Student: What is the target, and how does the starting design sit on it?

Tutor: The target is a DUF2922 domain-containing protein from Bacillota, and the binder is an 80-residue minibinder. All structures and outcomes here come from structure prediction, with no measurement of binding.

Target: MARKLEMVFRDALGKIMKISVDNADENLTADSIKSAMESIISKNVFATETGDLIAIDGARIVDTNIQKLDFE

Starting design: SGLSEEEEDEALIRWLSRFFSEEEVREMVEAIKRGERPPGFPYRLPHEVFVALGRFAGFSEEEIEELFEIHRAFVRRYVQ

On the binder's first helix, Arg18 hydrogen-bonds to the target backbone at Asp22 and Asn23, while Phe19 rests on target Val21. Binder Phe20, just beyond, meets target Met17, Ile19 and Phe46. A binder loop follows target residues 43 to 49, with a backbone hydrogen bond from Gly40 to target Ala47. From the third helix, Val49 lies against target Ser39, Ile40 and Val45, and Phe56 sits among target Leu5, Met7, Val21, Leu28, Ser32, Ile33 and Ala36.

Student: What does P39Y+L45M do?

Tutor: It is predicted to improve binding and becomes the incumbent, the best design so far. In the binder loop, Pro39 touched target Glu49, and tyrosine also reaches Thr48. Leu45 only grazed target Val45, whereas flexible methionine lies against Val45 and Phe46. Broader packing probably helps, though the edits cannot be credited separately.

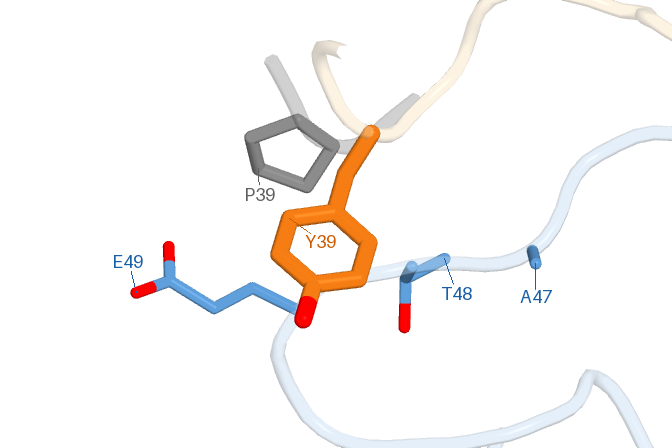
P39Y near target Ala47, Thr48 and Glu49, with the old side chain gray, the new one orange and target residues blue. Each close-up shows one of several predicted models, with close polar atoms joined by dashes; the text counts only contacts that most of the models share.

Student: And R44Q+L53I?

Tutor: The calculation strongly disfavors it. Loop position 44 stays marginal. In the third helix, Leu53 packed against target Phe46, but isoleucine merely brushes Val21 and Ile40, and binder Phe56 loses target Met7. Branching nearer the backbone may fit poorly here.

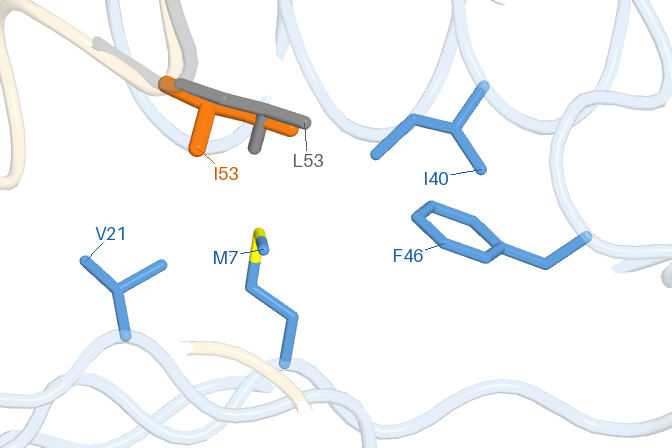
L53I with target Met7, Val21, Ile40 and Phe46.

Student: How does L53A+F56Y fare?

Tutor: It is expected to reduce affinity sharply. No reliable pose emerges, so the new contacts are unknown. Alanine removes most of the side chain that met target Phe46, and tyrosine adds a hydroxyl in largely nonpolar surroundings; either could be responsible.

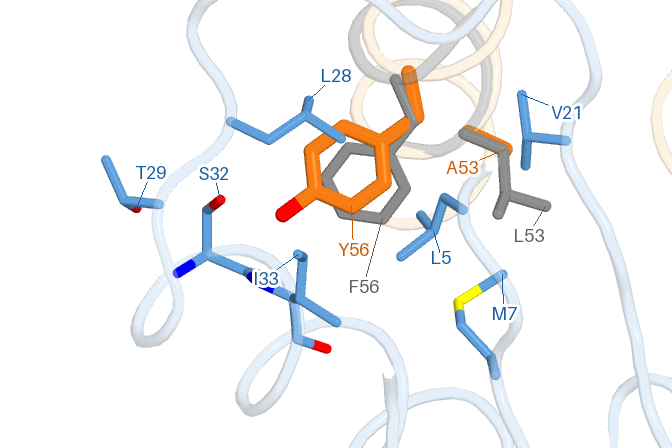
F56Y+L53A laid onto the earlier design's pose, with target Leu5, Met7, Val21, Leu28 and Ile33.

Student: What about F19Y+P42V?

Tutor: The predicted effect is strongly negative. Tyr19 keeps target Val21 and adds a backbone hydrogen bond with Ser20, while Val42 keeps target Phe46 and adds Val45. These contacts do not explain the result.

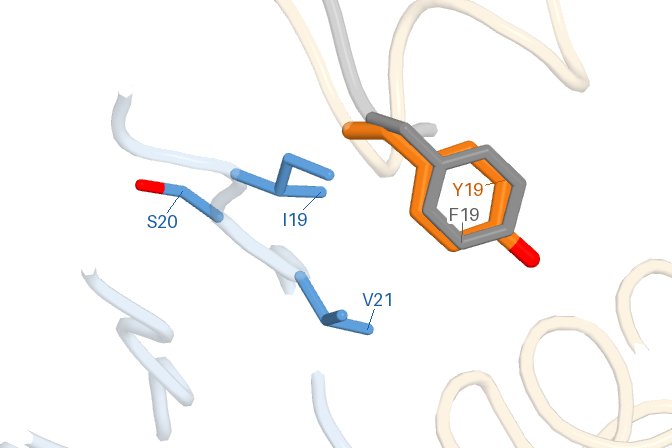
F19Y beside target Ile19, Ser20 and Val21.

Student: Y39F+E48F?

Tutor: This candidate is predicted to impair binding. Phe39 covers target Thr48 and Glu49 as tyrosine did. On the third helix, Glu48 hydrogen-bonded to target Ser39, whereas phenylalanine only packs against Ser39 and Lys43. Losing a polar partner for them may be the cost.

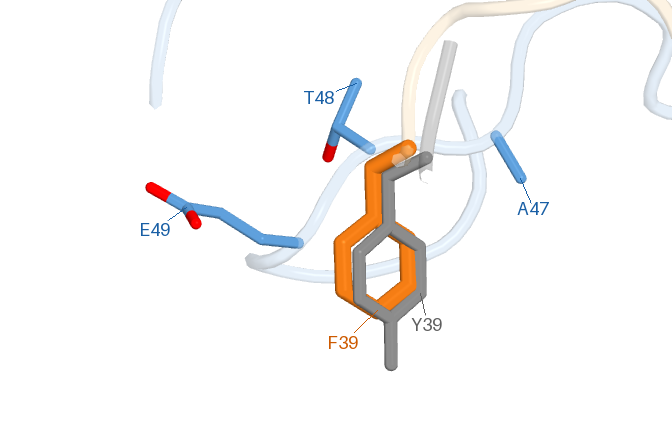
Y39F with target Ala47, Thr48 and Glu49.

Student: What happens with L53Q+R55Y?

Tutor: It is predicted to be very damaging, and its placement is uncertain. Arg55 had only skimmed target Asp25 and Leu28. Polar glutamine plausibly makes a poor substitute for leucine against target Phe46, but the new tyrosine could matter too.

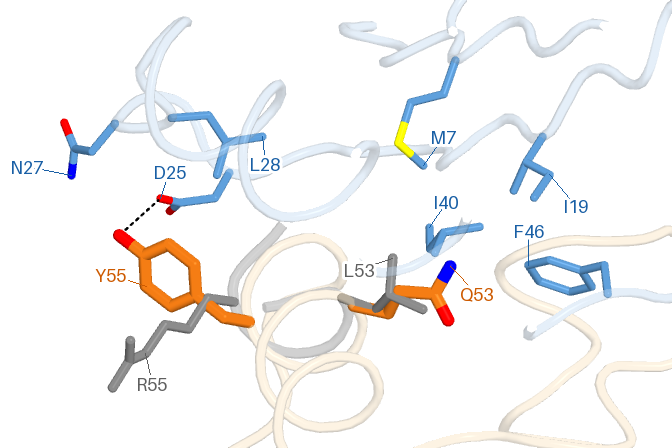
L53Q+R55Y with target Met7, Ile19, Asp25, Leu28, Ile40 and Phe46.

Student: And G58A+F59Y?

Tutor: The calculation favors it, so it becomes the incumbent, retaining P39Y+L45M. In the loop after the third helix, Gly58 hardly reached target Asp25, and alanine now packs there. Position 59 has no consistent target contact before or after. Binder Phe19 also gains target Ile19 and a backbone hydrogen bond with Ser20, so the pair may subtly reseat the binder.

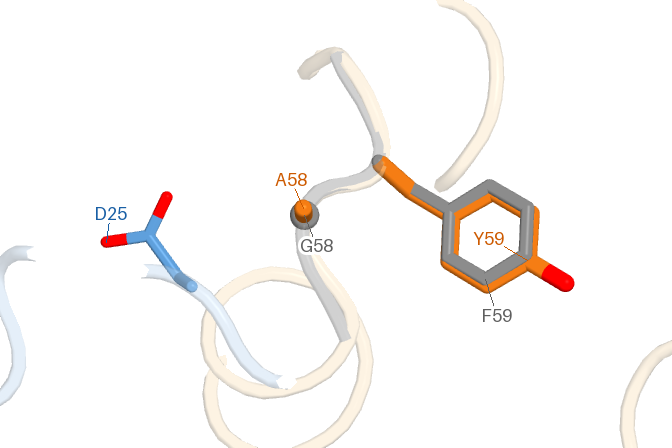
G58A+F59Y near target Asp25.

Student: What does M45Y+F56H give?

Tutor: A negative predicted effect. Tyr45 preserves methionine's contacts. His56 keeps target Leu5, Leu28, Ile33 and the backbone bond with Asp25, but loses Met7, Ser32 and Ala36. The smaller, more polar ring seems to fill this pocket less well.

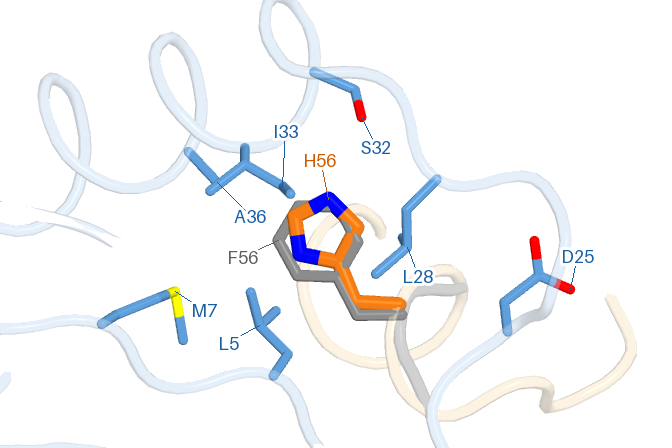
F56H among target Leu5, Met7, Asp25, Leu28, Ser32, Ile33 and Ala36.

Student: How about F20S+V49I?

Tutor: It is expected to reduce affinity. Serine gives up Phe20's packing on target Met17, Ile19 and Phe46, probably leaving that hydrophobic patch poorly covered. Ile49 keeps target Ser39 and Ile40 but trades Val45 for Lys43.

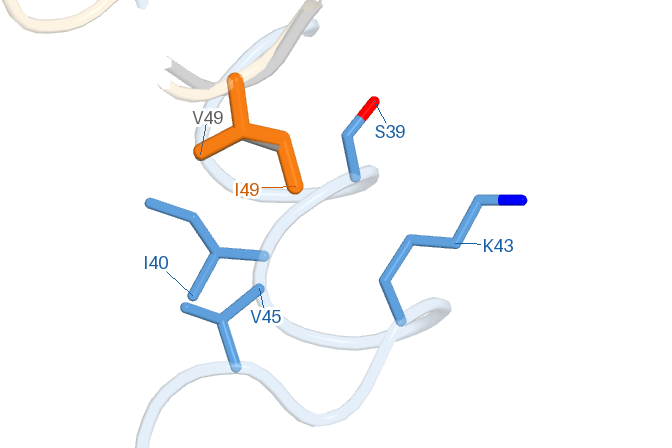
V49I with target Ser39, Ile40, Lys43 and Val45.

Student: G40A+A57Y?

Tutor: Binding is predicted to be greatly impaired. Ala40 loses glycine's backbone bond with target Ala47; the loop may need glycine's conformational freedom. Ala57 scarcely touched the target, while tyrosine packs on its Val21 and bonds to its Ser20 backbone. Yet binder Arg18 and Phe19 lose their hydrogen bonds to that stretch, suggesting that the bulky ring displaces them.

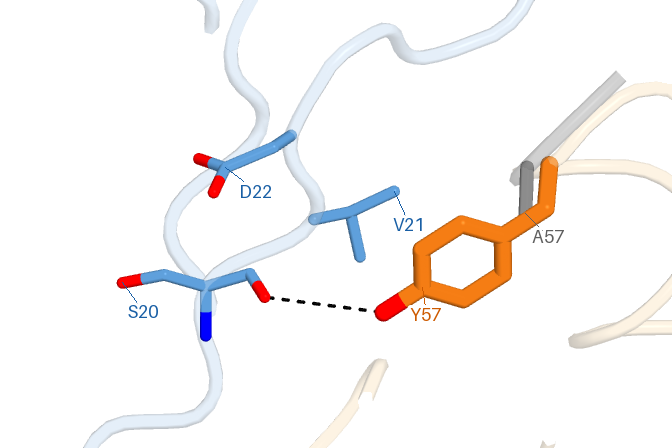
A57Y beside target Ser20, Val21 and Asp22.

Student: What of F19L+V49T?

Tutor: The calculation disfavors it. Leu19 loses the ring's packing on target Ile19 and Val21 and the backbone bond with Ser20, and neighboring Phe20 loses target Met17 and Ile19. Thr49 hydrogen-bonds to target Ser39 but gives up valine's packing. The new bond apparently cannot repay so much lost nonpolar contact.

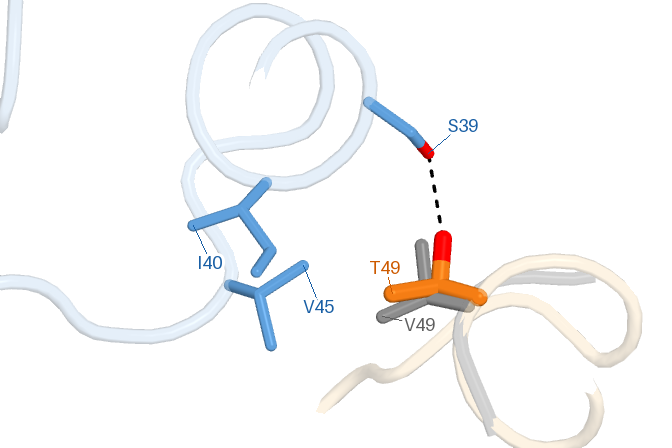
V49T with target Ser39, Ile40 and Val45.

Student: And V49M+A52Y?

Tutor: The pair is predicted to be damaging. Met49 keeps valine's partners. One helical turn along, Ala52 just brushed target Ala36, and tyrosine packs on Ser35 and Ala36. However, binder Phe19 loses target Ile19 and Ser20, so the added bulk may shift the binder.

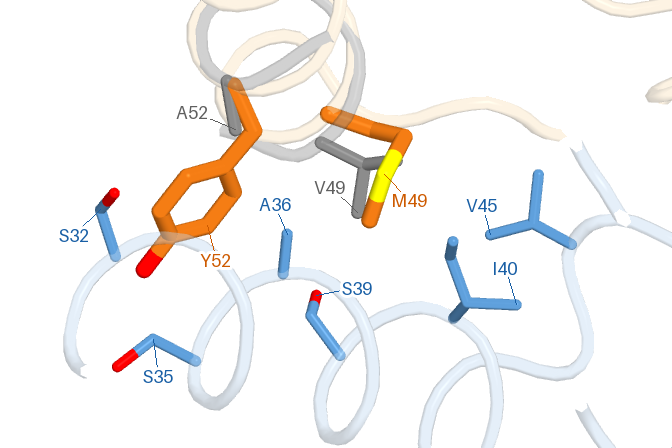
V49M+A52Y with target Ser35, Ala36, Ser39, Ile40 and Val45.

Student: What does R18Y+F56Y do?

Tutor: Its predicted effect is severely negative, with no dependable pose. It replaces both the arginine that bonded to the target backbone and the ring filling the pocket, so the cause is ambiguous.

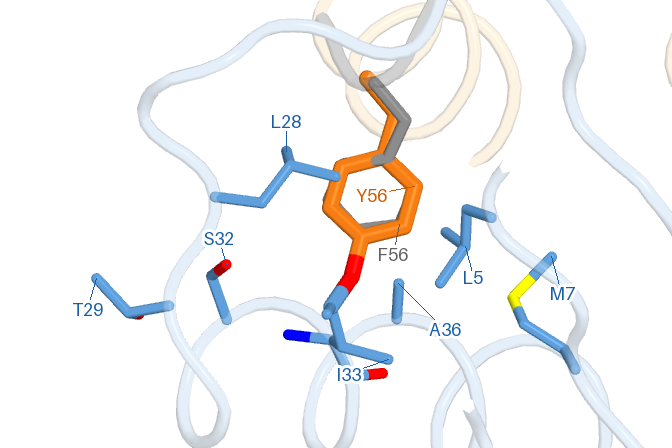
F56Y with target Leu5, Met7, Leu28, Ser32, Ile33 and Ala36.

Student: R18Q+A58P?

Tutor: Affinity is expected to fall steeply. Pro58 still packs on target Asp25, but Gln18 loses the hydrogen bonds to the target's Asp22 and Asn23 backbone. Binder Phe19, Phe20 and Val49 also shed contacts. Glutamine may lack arginine's reach, though proline could also distort its loop.

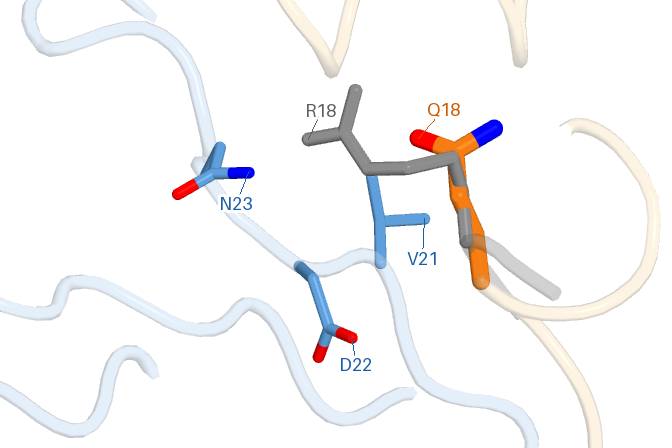
R18Q near target Val21, Asp22 and Asn23.

Student: How does P42A+R77E compare?

Tutor: It is predicted to be tolerated, with no clear gain, so the incumbent stays. Ala42 meets target Phe46 as proline did, and position 77, on the fourth helix, makes no lasting target contact either way. Binder Phe19 loses its bond with target Ser20, and Met45 its contact with target Phe46, suggesting neither is indispensable.

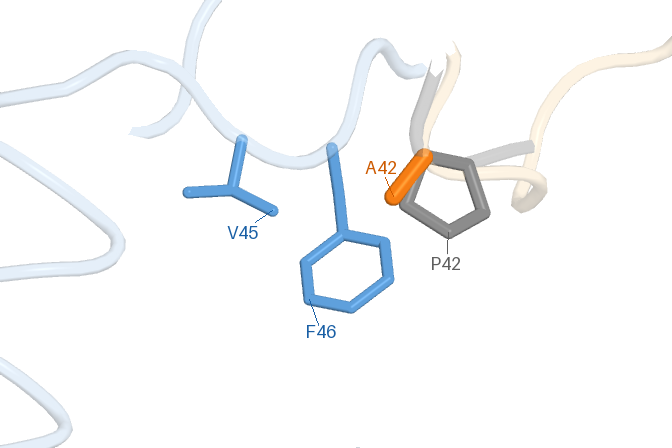
P42A with target Val45 and Phe46.

Student: And Y39H+E48D?

Tutor: The predicted effect is neutral, and the edits are not kept. His39 covers target Thr48 and Glu49, so another ring appears to serve. Glu48 only grazes target Ser39 and Lys43 in this incumbent; aspartate forms a salt bridge with Lys43, without a net benefit.

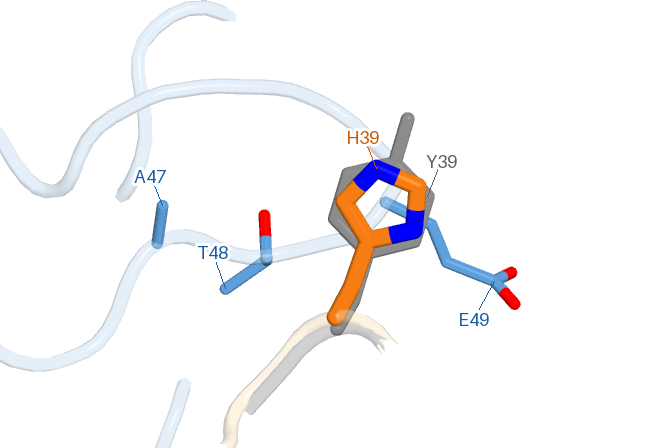
Y39H with target Ala47, Thr48 and Glu49.

Student: What about R44F+F56Y?

Tutor: It is heavily disfavored by the calculation. Position 44 again hardly touches target Val45. Tyr56 keeps most pocket contacts and hydrogen-bonds to the target backbone at Ser32 and Ile33, while binder Phe19 loses its bond with target Ser20. Burying a hydroxyl may cost more than the new bonds return. Every F56Y candidate fares much worse, though each carries another edit.

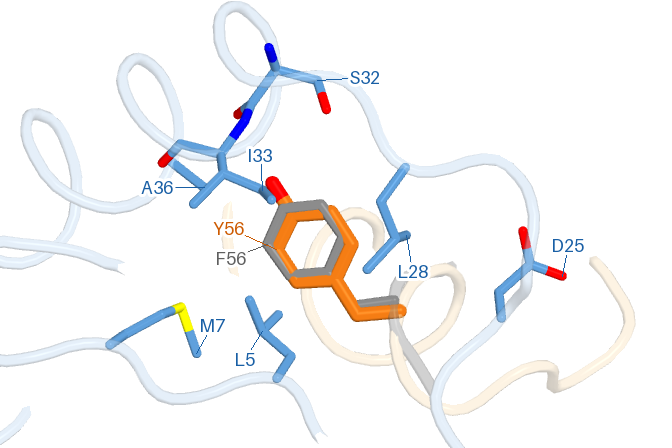
F56Y among target Leu5, Met7, Asp25, Leu28, Ser32, Ile33 and Ala36.

Student: Which design comes out best overall?

Tutor: The one carrying P39Y+L45M+G58A+F59Y. It is predicted to bind far better than the start, with a confidently modelled interface.

Final design: SGLSEEEEDEALIRWLSRFFSEEEVREMVEAIKRGERPYGFPYRMPHEVFVALGRFAAYSEEEIEELFEIHRAFVRRYVQ

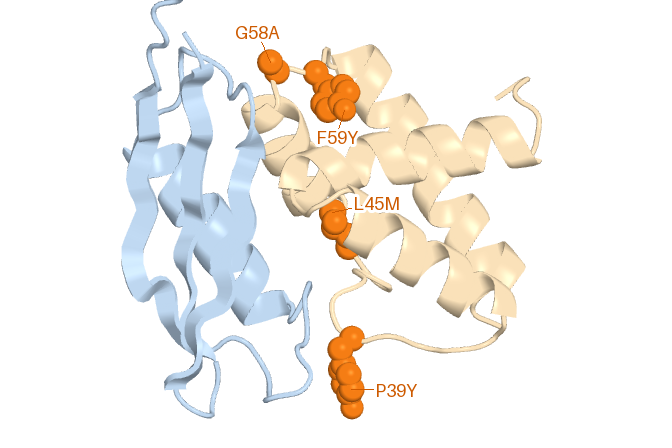
The final complex, with the target pale blue, the binder pale orange and side chains that differ from the start as orange spheres.

Student: So what does this target want from a binder?

Tutor: The predictions favor a hydrophobic center bordered by backbone hydrogen bonds, although paired edits make each preference an inference. Binder position 56 suits phenylalanine, filling the pocket around target Leu5, Met7, Leu28 and Ile33. Phe19 and Phe20 cover the target strand from Met17 to Val21, compact Val49 meets target Ile40 and Val45, and leucine is preferred at 53. Binder Arg18 and Gly40 hold the target backbone at Asp22 and Asn23, and at Ala47, respectively.

Around the edge, the calculation favors a ring such as tyrosine or histidine at binder position 39 together with Met45, an acidic residue at 48, and Ala58 paired with Tyr59. It argues against polar rings at 56, smaller side chains at 18, 19 and 20, and bulk at 52 or 57, where new contacts come with the loss of existing ones.